# Mutations in a nanobody designed against PurS

The target is phosphoribosylformylglycinamidine synthase subunit PurS from an unclassified Synechococcus.

Target sequence: MPRYQARVLVNLRSSVLDPAGEATRSAAFRLGVDGVSKLRIGKAVELELEAPDEDEARRRLELLSDRLLANPVIENWTLELQQA

Starting nanobody, numbered sequentially like the target: EVQLLESGGGLVQPGGSLRLSCAASGRTFSFLAMAWFRQAPGKERELVSEITSGGKTKYADSVKGRFTISRDNSKNTLYLQMNSLKPEDTAVYYCNAKQPASGGSIDYWGQGTLVTVSS

Folding the sequences together gives this model.
Amino acid sequence: MPRYQARVLVNLRSSVLDPAGEATRSAAFRLGVDGVSKLRIGKAVELELEAPDEDEARRRLELLSDRLLANPVIENWTLELQQA
Amino acid sequence: EVQLLESGGGLVQPGGSLRLSCAASGRTFSFLAMAWFRQAPGKERELVSEITSGGKTKYADSVKGRFTISRDNSKNTLYLQMNSLKPEDTAVYYCNAKQPASGGSIDYWGQGTLVTVSS
């Protein structure tokens, strides 16, 4: 059965406040890195799975992303998928 | 973000050949499903061919047997070999990449390269 490598990037929607991002931006200023106008923090989820074809791998990864990896109320995700 | 840049278009006689290239910027090229679309004057943009990240290909009936899509992940480049060109192949050809995302997919498009098939 073909093996697939995937990366799911999960980020807060732009309309959602990101306190960790703001705290990090403030810390960057204190380190002497000024000029950072936007700083948003998300997560990268990397995984491998076996699936019969790329369409099925994509469907499973979309289900996983929608149901488990991202909170659909406050987060968006993108998927990178490649056959290994 | 993915940036796509097509090249290789030009004027060619019927029966001739051209090879289109699409250079992709970014480390994510190998993860993307890629495609060629074309838009003839006065017509809607149509799918010509597509290739998955794993190399599985599909073709529009109008080009099957004449066009070959391929990718070189080491060069971040998508190709379209066009043989036995006909006047109806005249169009602006666009490179496309699709990335699955919440709420659907994100499409990335190149600027297009013009192919004219005329005697």

All structures and binding outcomes here are computational predictions, and none has been measured.

## 1. A33I + T52N

A33I + T52N pushes predicted binding upward and becomes the running best. In CDR1, I33 reaches target R58, which the smaller alanine did not steadily touch. In CDR2, N52 still lies against target E54 but lacks threonine's hydrogen bond. Binder K56 also gains a salt bridge to target D55, while binder F31 loses contact with target Q82. Neither mutation can be credited alone.

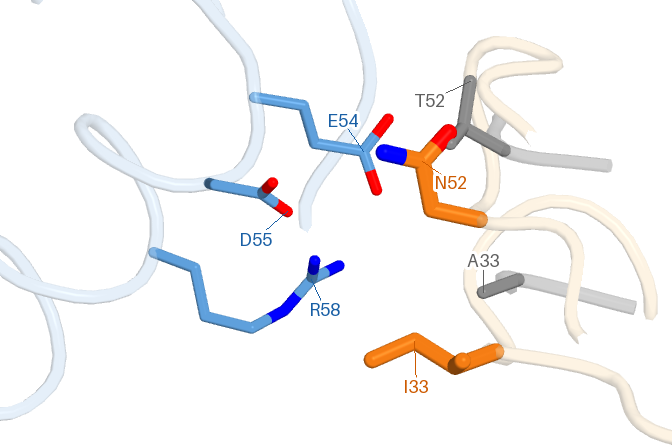
T52N and A33I near target E54, D55 and R58, with old side chains gray, new ones orange and target residues blue. Only one of the repeated predictions is pictured each time, with dashes for its possible hydrogen bonds; the text follows the consensus of the predictions, so the two can differ.

## 2. F31W + S53R

With F31W + S53R, the binder is predicted to bind much less readily. Previously, F31 rested on target E80, and S53 hydrogen-bonded to target E54 through both backbone and side chain. The variant cannot be placed reliably, so its contacts are unknown. Both replacements are larger and may crowd the interface.

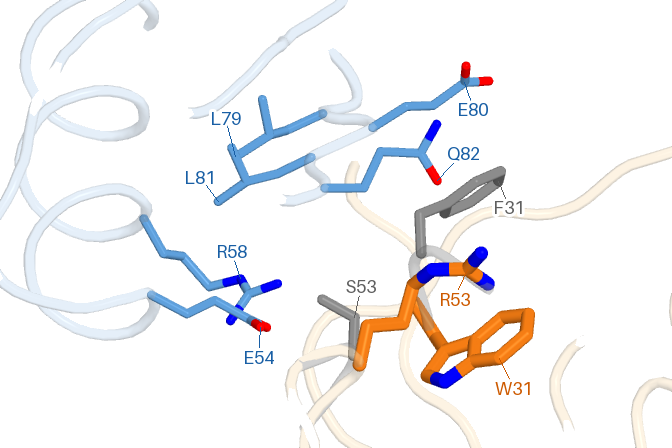
S53R and F31W laid onto the earlier pose, with target E54, R58 and L79 to Q82.

## 3. S30K + S102G

The predicted effect of S30K + S102G is an impairment. K30 gives up serine's hydrogen bond to target Q82. In CDR3, G102 keeps the backbone pairing with target W77 but loses the serine's packing and further hydrogen bonds to N76 and W77, a plausible cost. Elsewhere, binder F31 gains contact with target L81 and Q82, while binder R27 approaches the like charge of target R7.

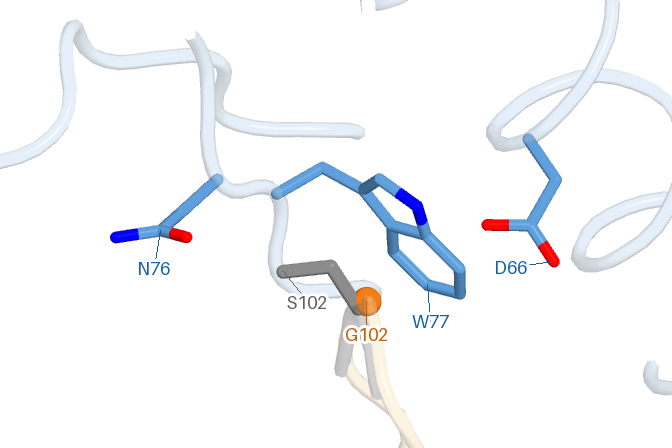
S102G beside target D66, N76 and W77.

## 4. P100N + S102Y

The P100N + S102Y variant loses much of its predicted affinity and has no dependable pose. In the running best, P100 and S102 pair with the target backbone at L79 and W77, respectively. Changing both may unsettle this attachment of CDR3 to a target strand, particularly with a bulky ring replacing serine.

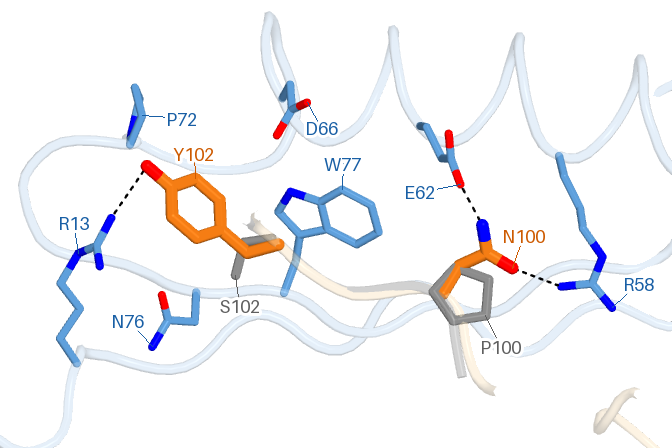
P100N and S102Y with target R58, E62, N76, W77 and nearby residues.

## 5. I33P + P100S

I33P + P100S leaves predicted binding essentially where it was, and the running best stands. P33 contacts target R58 as isoleucine did. S100 keeps the backbone bond to target L79 and adds hydrogen bonds to R58 and E62, but the salt bridge from binder K56 to target D55 disappears. Gains and losses may cancel, and proline appears dispensable at position 100.

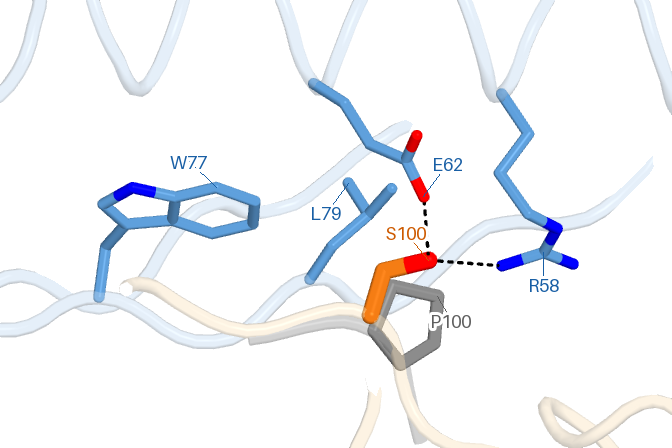
P100S among target R58, E62, W77 and L79.

## 6. S30T + G54S

With S30T + G54S, the binder is expected to bind more readily, and both mutations are carried forward. T30 only grazes target Q82, losing a hydrogen bond. Binder S54 keeps glycine's backbone bond to target E54 and adds packing and a side-chain hydrogen bond. A hydroxyl suits this carboxylate, making G54S the likelier contributor, although it is not tested alone.

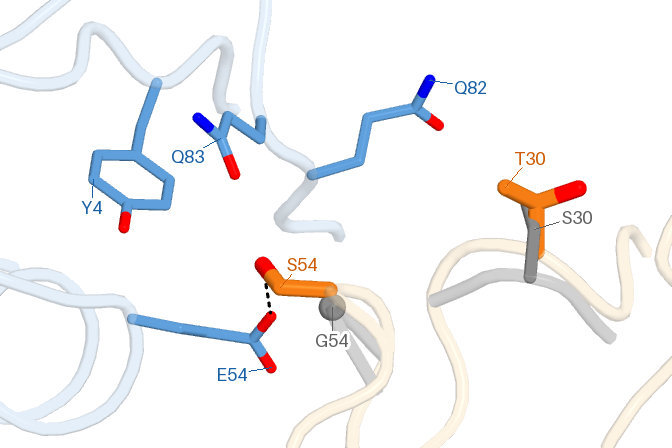
G54S and S30T with target Y4, E54, Q82 and Q83.

## 7. P100I + A101I

For P100I + A101I, the prediction is weaker binding. I100 adds target E62 and W77 to proline's contacts with R58 and L79, while I101 sits on target T78 as alanine did. Binder I33, however, loses its contact with target R58. Two adjacent β-branched side chains may fit poorly despite touching more of the target.

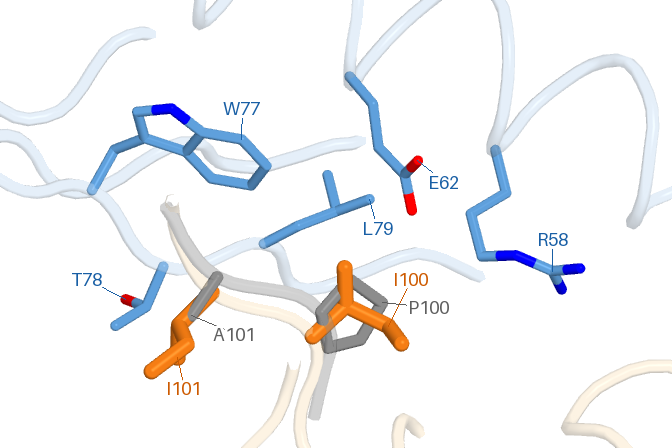
P100I and A101I against target R58, E62, W77, T78 and L79.

## 8. Q99I + S102R

The Q99I + S102R variant loses predicted affinity. The nonpolar I99 cannot reproduce glutamine's hydrogen bond to the backbone of target L79. R102 retains the backbone pairing with target W77, but trades serine's other hydrogen bonds for one to the backbone of P72 and brings positive charge near target R13. Lost bonds and repulsion could both contribute.

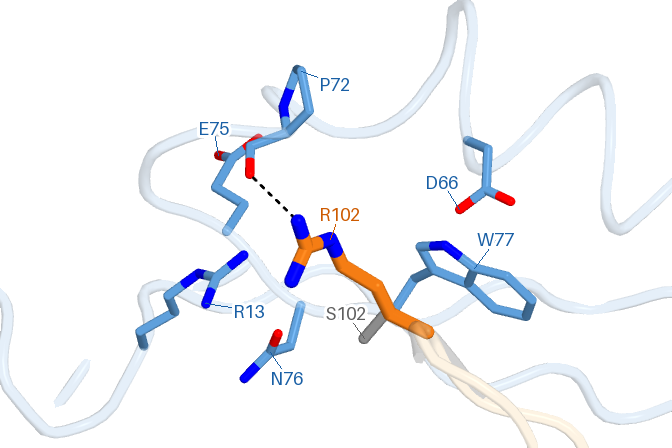
S102R with target R13, P72, N76, W77 and nearby residues.

## 9. A101I + I106T

A101I + I106T pushes predicted binding sharply downward, leaving no credible pose. Beforehand, A101 lay against target T78 and I106 only brushed it, so the contacts explain little. A101I has now appeared in two weaker variants, suggesting limited room there, though each had a second mutation.

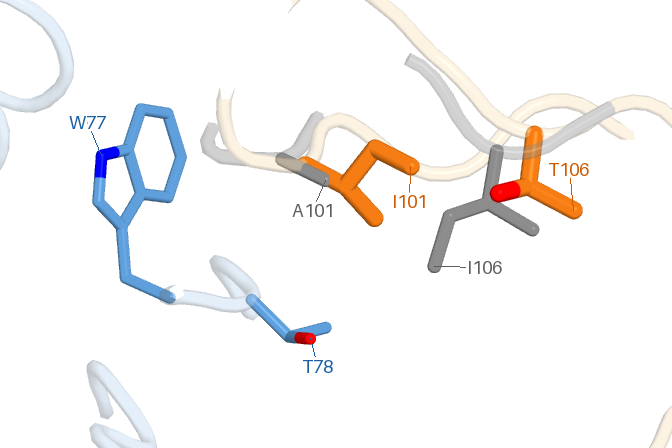
A101I and I106T near target W77 and T78.

## 10. K56R + Q99T

With K56R + Q99T, the binder is predicted to bind less readily. R56 preserves the salt bridge to target D55, and T99 still hydrogen-bonds to the backbone of target L79. These contacts do not account for the decline, although the shorter threonine might make its bond with poorer geometry.

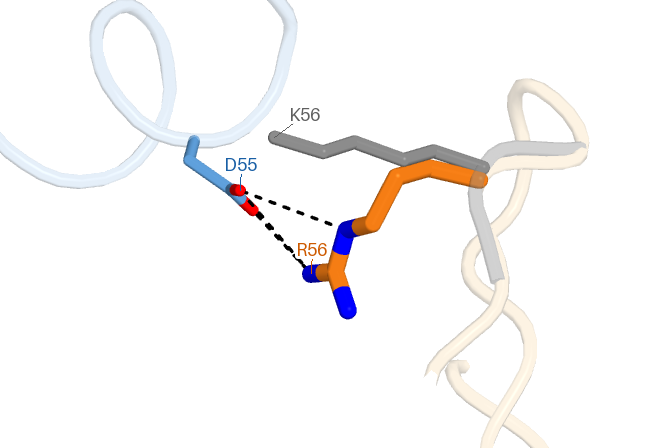
K56R beside target D55.

## 11. S54I + K58T

The computed effect of S54I + K58T is a severe impairment, and the binder's placement becomes uncertain. Isoleucine removes the hydroxyl that bonded to target E54 and substitutes a branched hydrocarbon, a poor partner for a carboxylate. Binder K58 had no consistent target contact, but an indirect effect of replacing it remains possible.

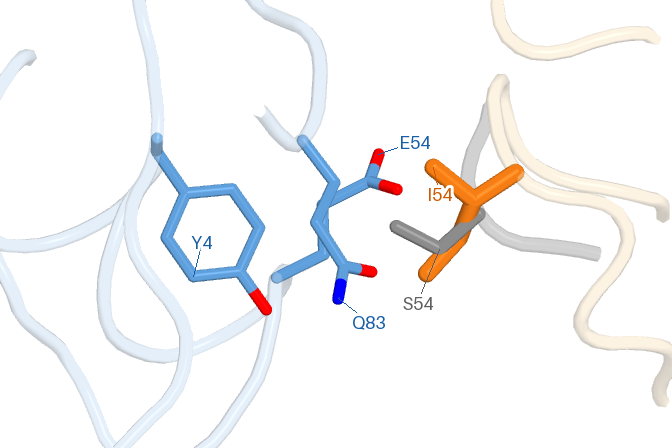
S54I with target Y4, E54 and Q83.

## 12. K58R + S102Y

The K58R + S102Y variant suffers a large loss of predicted affinity, and no reliable complex emerges. K58R conserves charge at a binder position without a stable contact. Suspicion therefore falls on tyrosine, which, as in variant 4, replaces a small serine closely bonded to target N76 and W77.

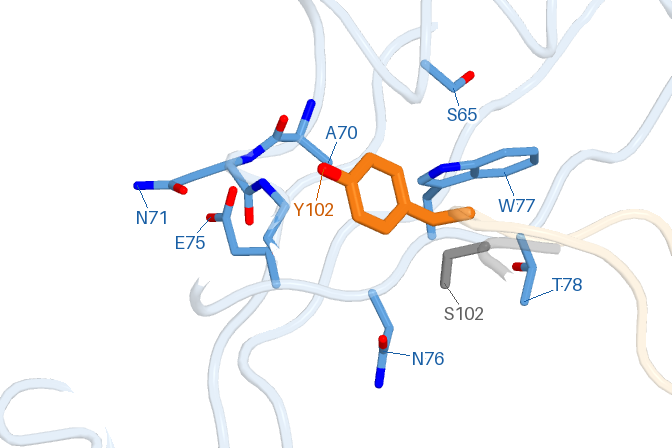
S102Y laid onto the earlier pose, with target N76, W77 and surrounding residues.

## 13. P100H + S102D

P100H + S102D drives modelled binding far down, with no trustworthy pose. Both CDR3 residues that pair with the target backbone change again. Aspartate is fairly small but cannot donate serine's side-chain hydrogen bonds, and histidine may fit poorly where proline met target R58 and L79. Their effects cannot be separated.

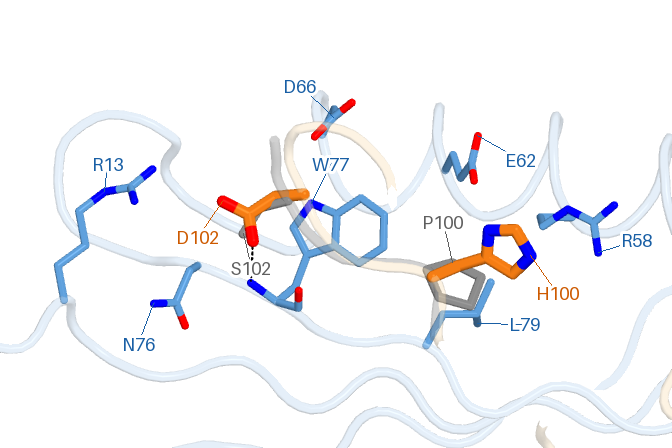
P100H and S102D with target R58, E62, N76, W77, L79 and nearby residues.

## 14. P100K + S102V

With P100K + S102V, the binder is expected to bind far less readily. Both backbone pairings survive, and K100 forms a salt bridge with target E62 while losing contact with R58. V102 still touches target N76 and W77 but has no hydroxyl to bond with them. The new salt bridge apparently cannot offset these losses.

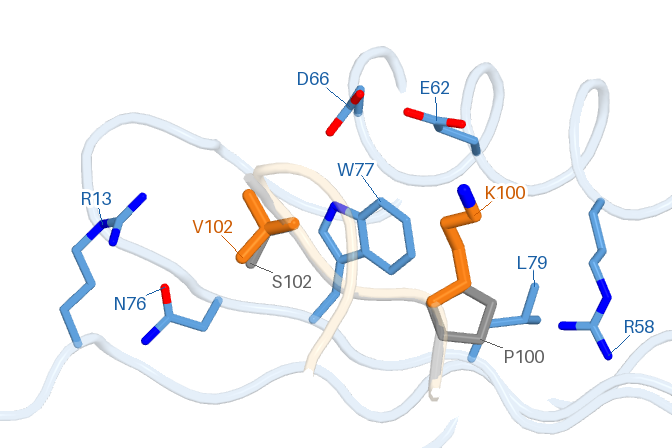
P100K and S102V with target R58, E62, N76, W77, L79 and nearby residues.

## 15. S54D + K58H

The prediction for S54D + K58H is a major impairment. Binder D54 keeps its backbone bond to target E54, but loses the side-chain bond and sets one negative charge beside another. Binder H58, like the lysine before it, makes no lasting contact, so repulsion is the more plausible cause.

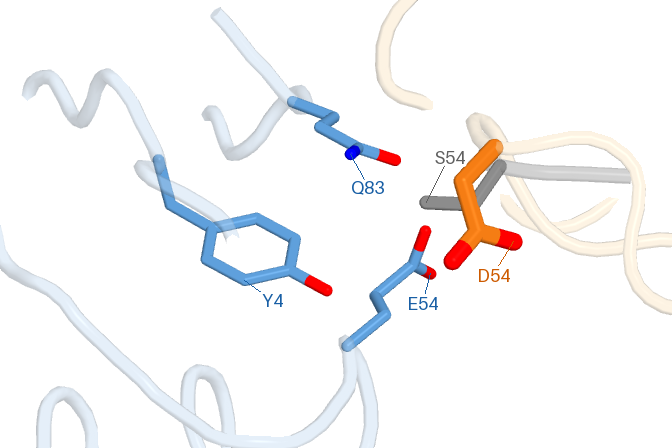
S54D with target Y4, E54 and Q83.

## 16. K56R + P100M

The K56R + P100M variant gains predicted affinity and becomes the running best. R56 maintains the salt bridge to target D55. M100 keeps the backbone bond to target L79 and extends proline's packing to E62 and W77, while binder F31 gains a backbone hydrogen bond to target R58.

K56R also appeared in the weaker variant 10, which points toward methionine without isolating it. I100 touched the same target residues in variant 7, so methionine's flexible, unbranched shape may matter more than its reach.

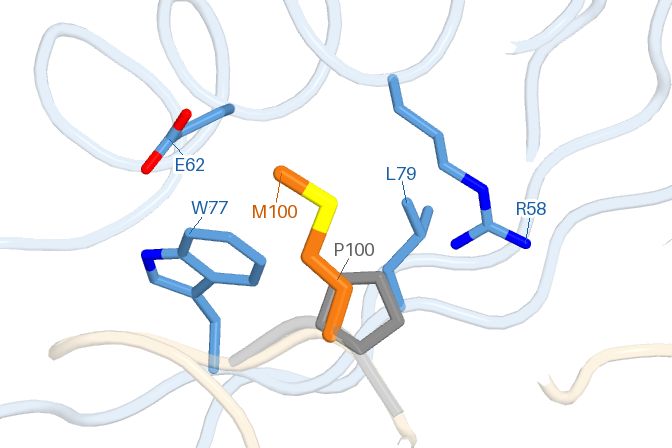
P100M among target R58, E62, W77 and L79.

## 17. F31R + I33Y

F31R + I33Y pushes predicted binding steeply downward, and the pose is unresolved. F31 had covered target E80, L81 and Q82, and both F31 and I33 contacted target R58. Arginine may introduce repulsion near R58, while tyrosine may be too large for isoleucine's space.

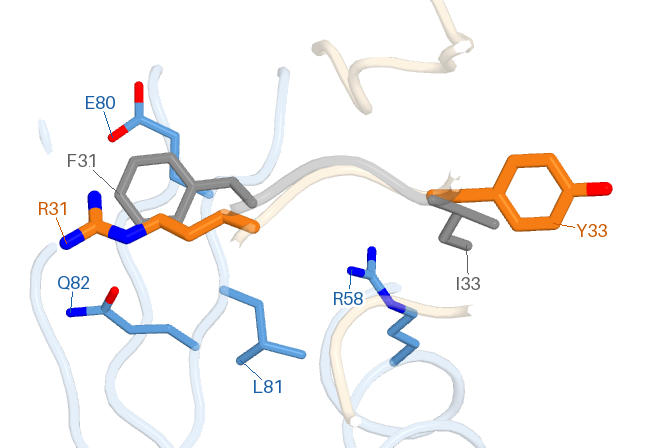
F31R and I33Y laid onto the earlier pose, with target R58, E80, L81 and Q82.

## The final design

Variant 16 is the best overall, carrying S30T, A33I, T52N, G54S, K56R and P100M. It is predicted to bind far better than the starting nanobody, with moderate confidence in the modelled interface.

Final sequence: EVQLLESGGGLVQPGGSLRLSCAASGRTFTFLIMAWFRQAPGKERELVSEINSSGRTKYADSVKGRFTISRDNSKNTLYLQMNSLKPEDTAVYYCNAKQMASGGSIDYWGQGTLVTVSS

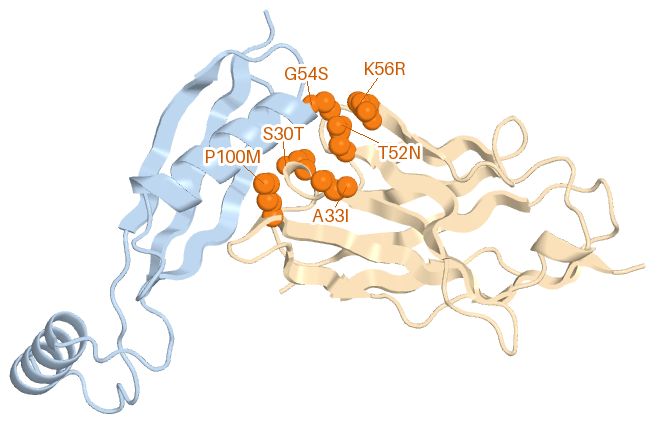
The final complex, with the target pale blue, the binder pale orange and side chains that differ from the start as orange spheres.

## What the target wants from a binder

The predictions favor a CDR3 that pairs with the target backbone at W77 and L79. Binder position 100 accepts several side chains, with methionine in the best design, spanning target R58, E62, W77 and L79. Position 102 appears to need serine's small hydroxyl beside target N76 and W77, since every variant replacing it fares worse. Q99 and the small A101 are also best retained.

In CDR2, the predictions favor small hydrogen-bond donors at binder positions 53 and 54 facing target E54, and a positive side chain at 56 facing target D55. In CDR1, they favor F31 over target E80 to Q82 and a medium-sized nonpolar residue at 33 against target R58.

They disfavor bulk at binder positions 53, 101 and 102, tryptophan or arginine at 31, an acidic or branched nonpolar residue at 54, and like charges brought together. Because every variant carries two mutations, these preferences for individual positions remain inferences.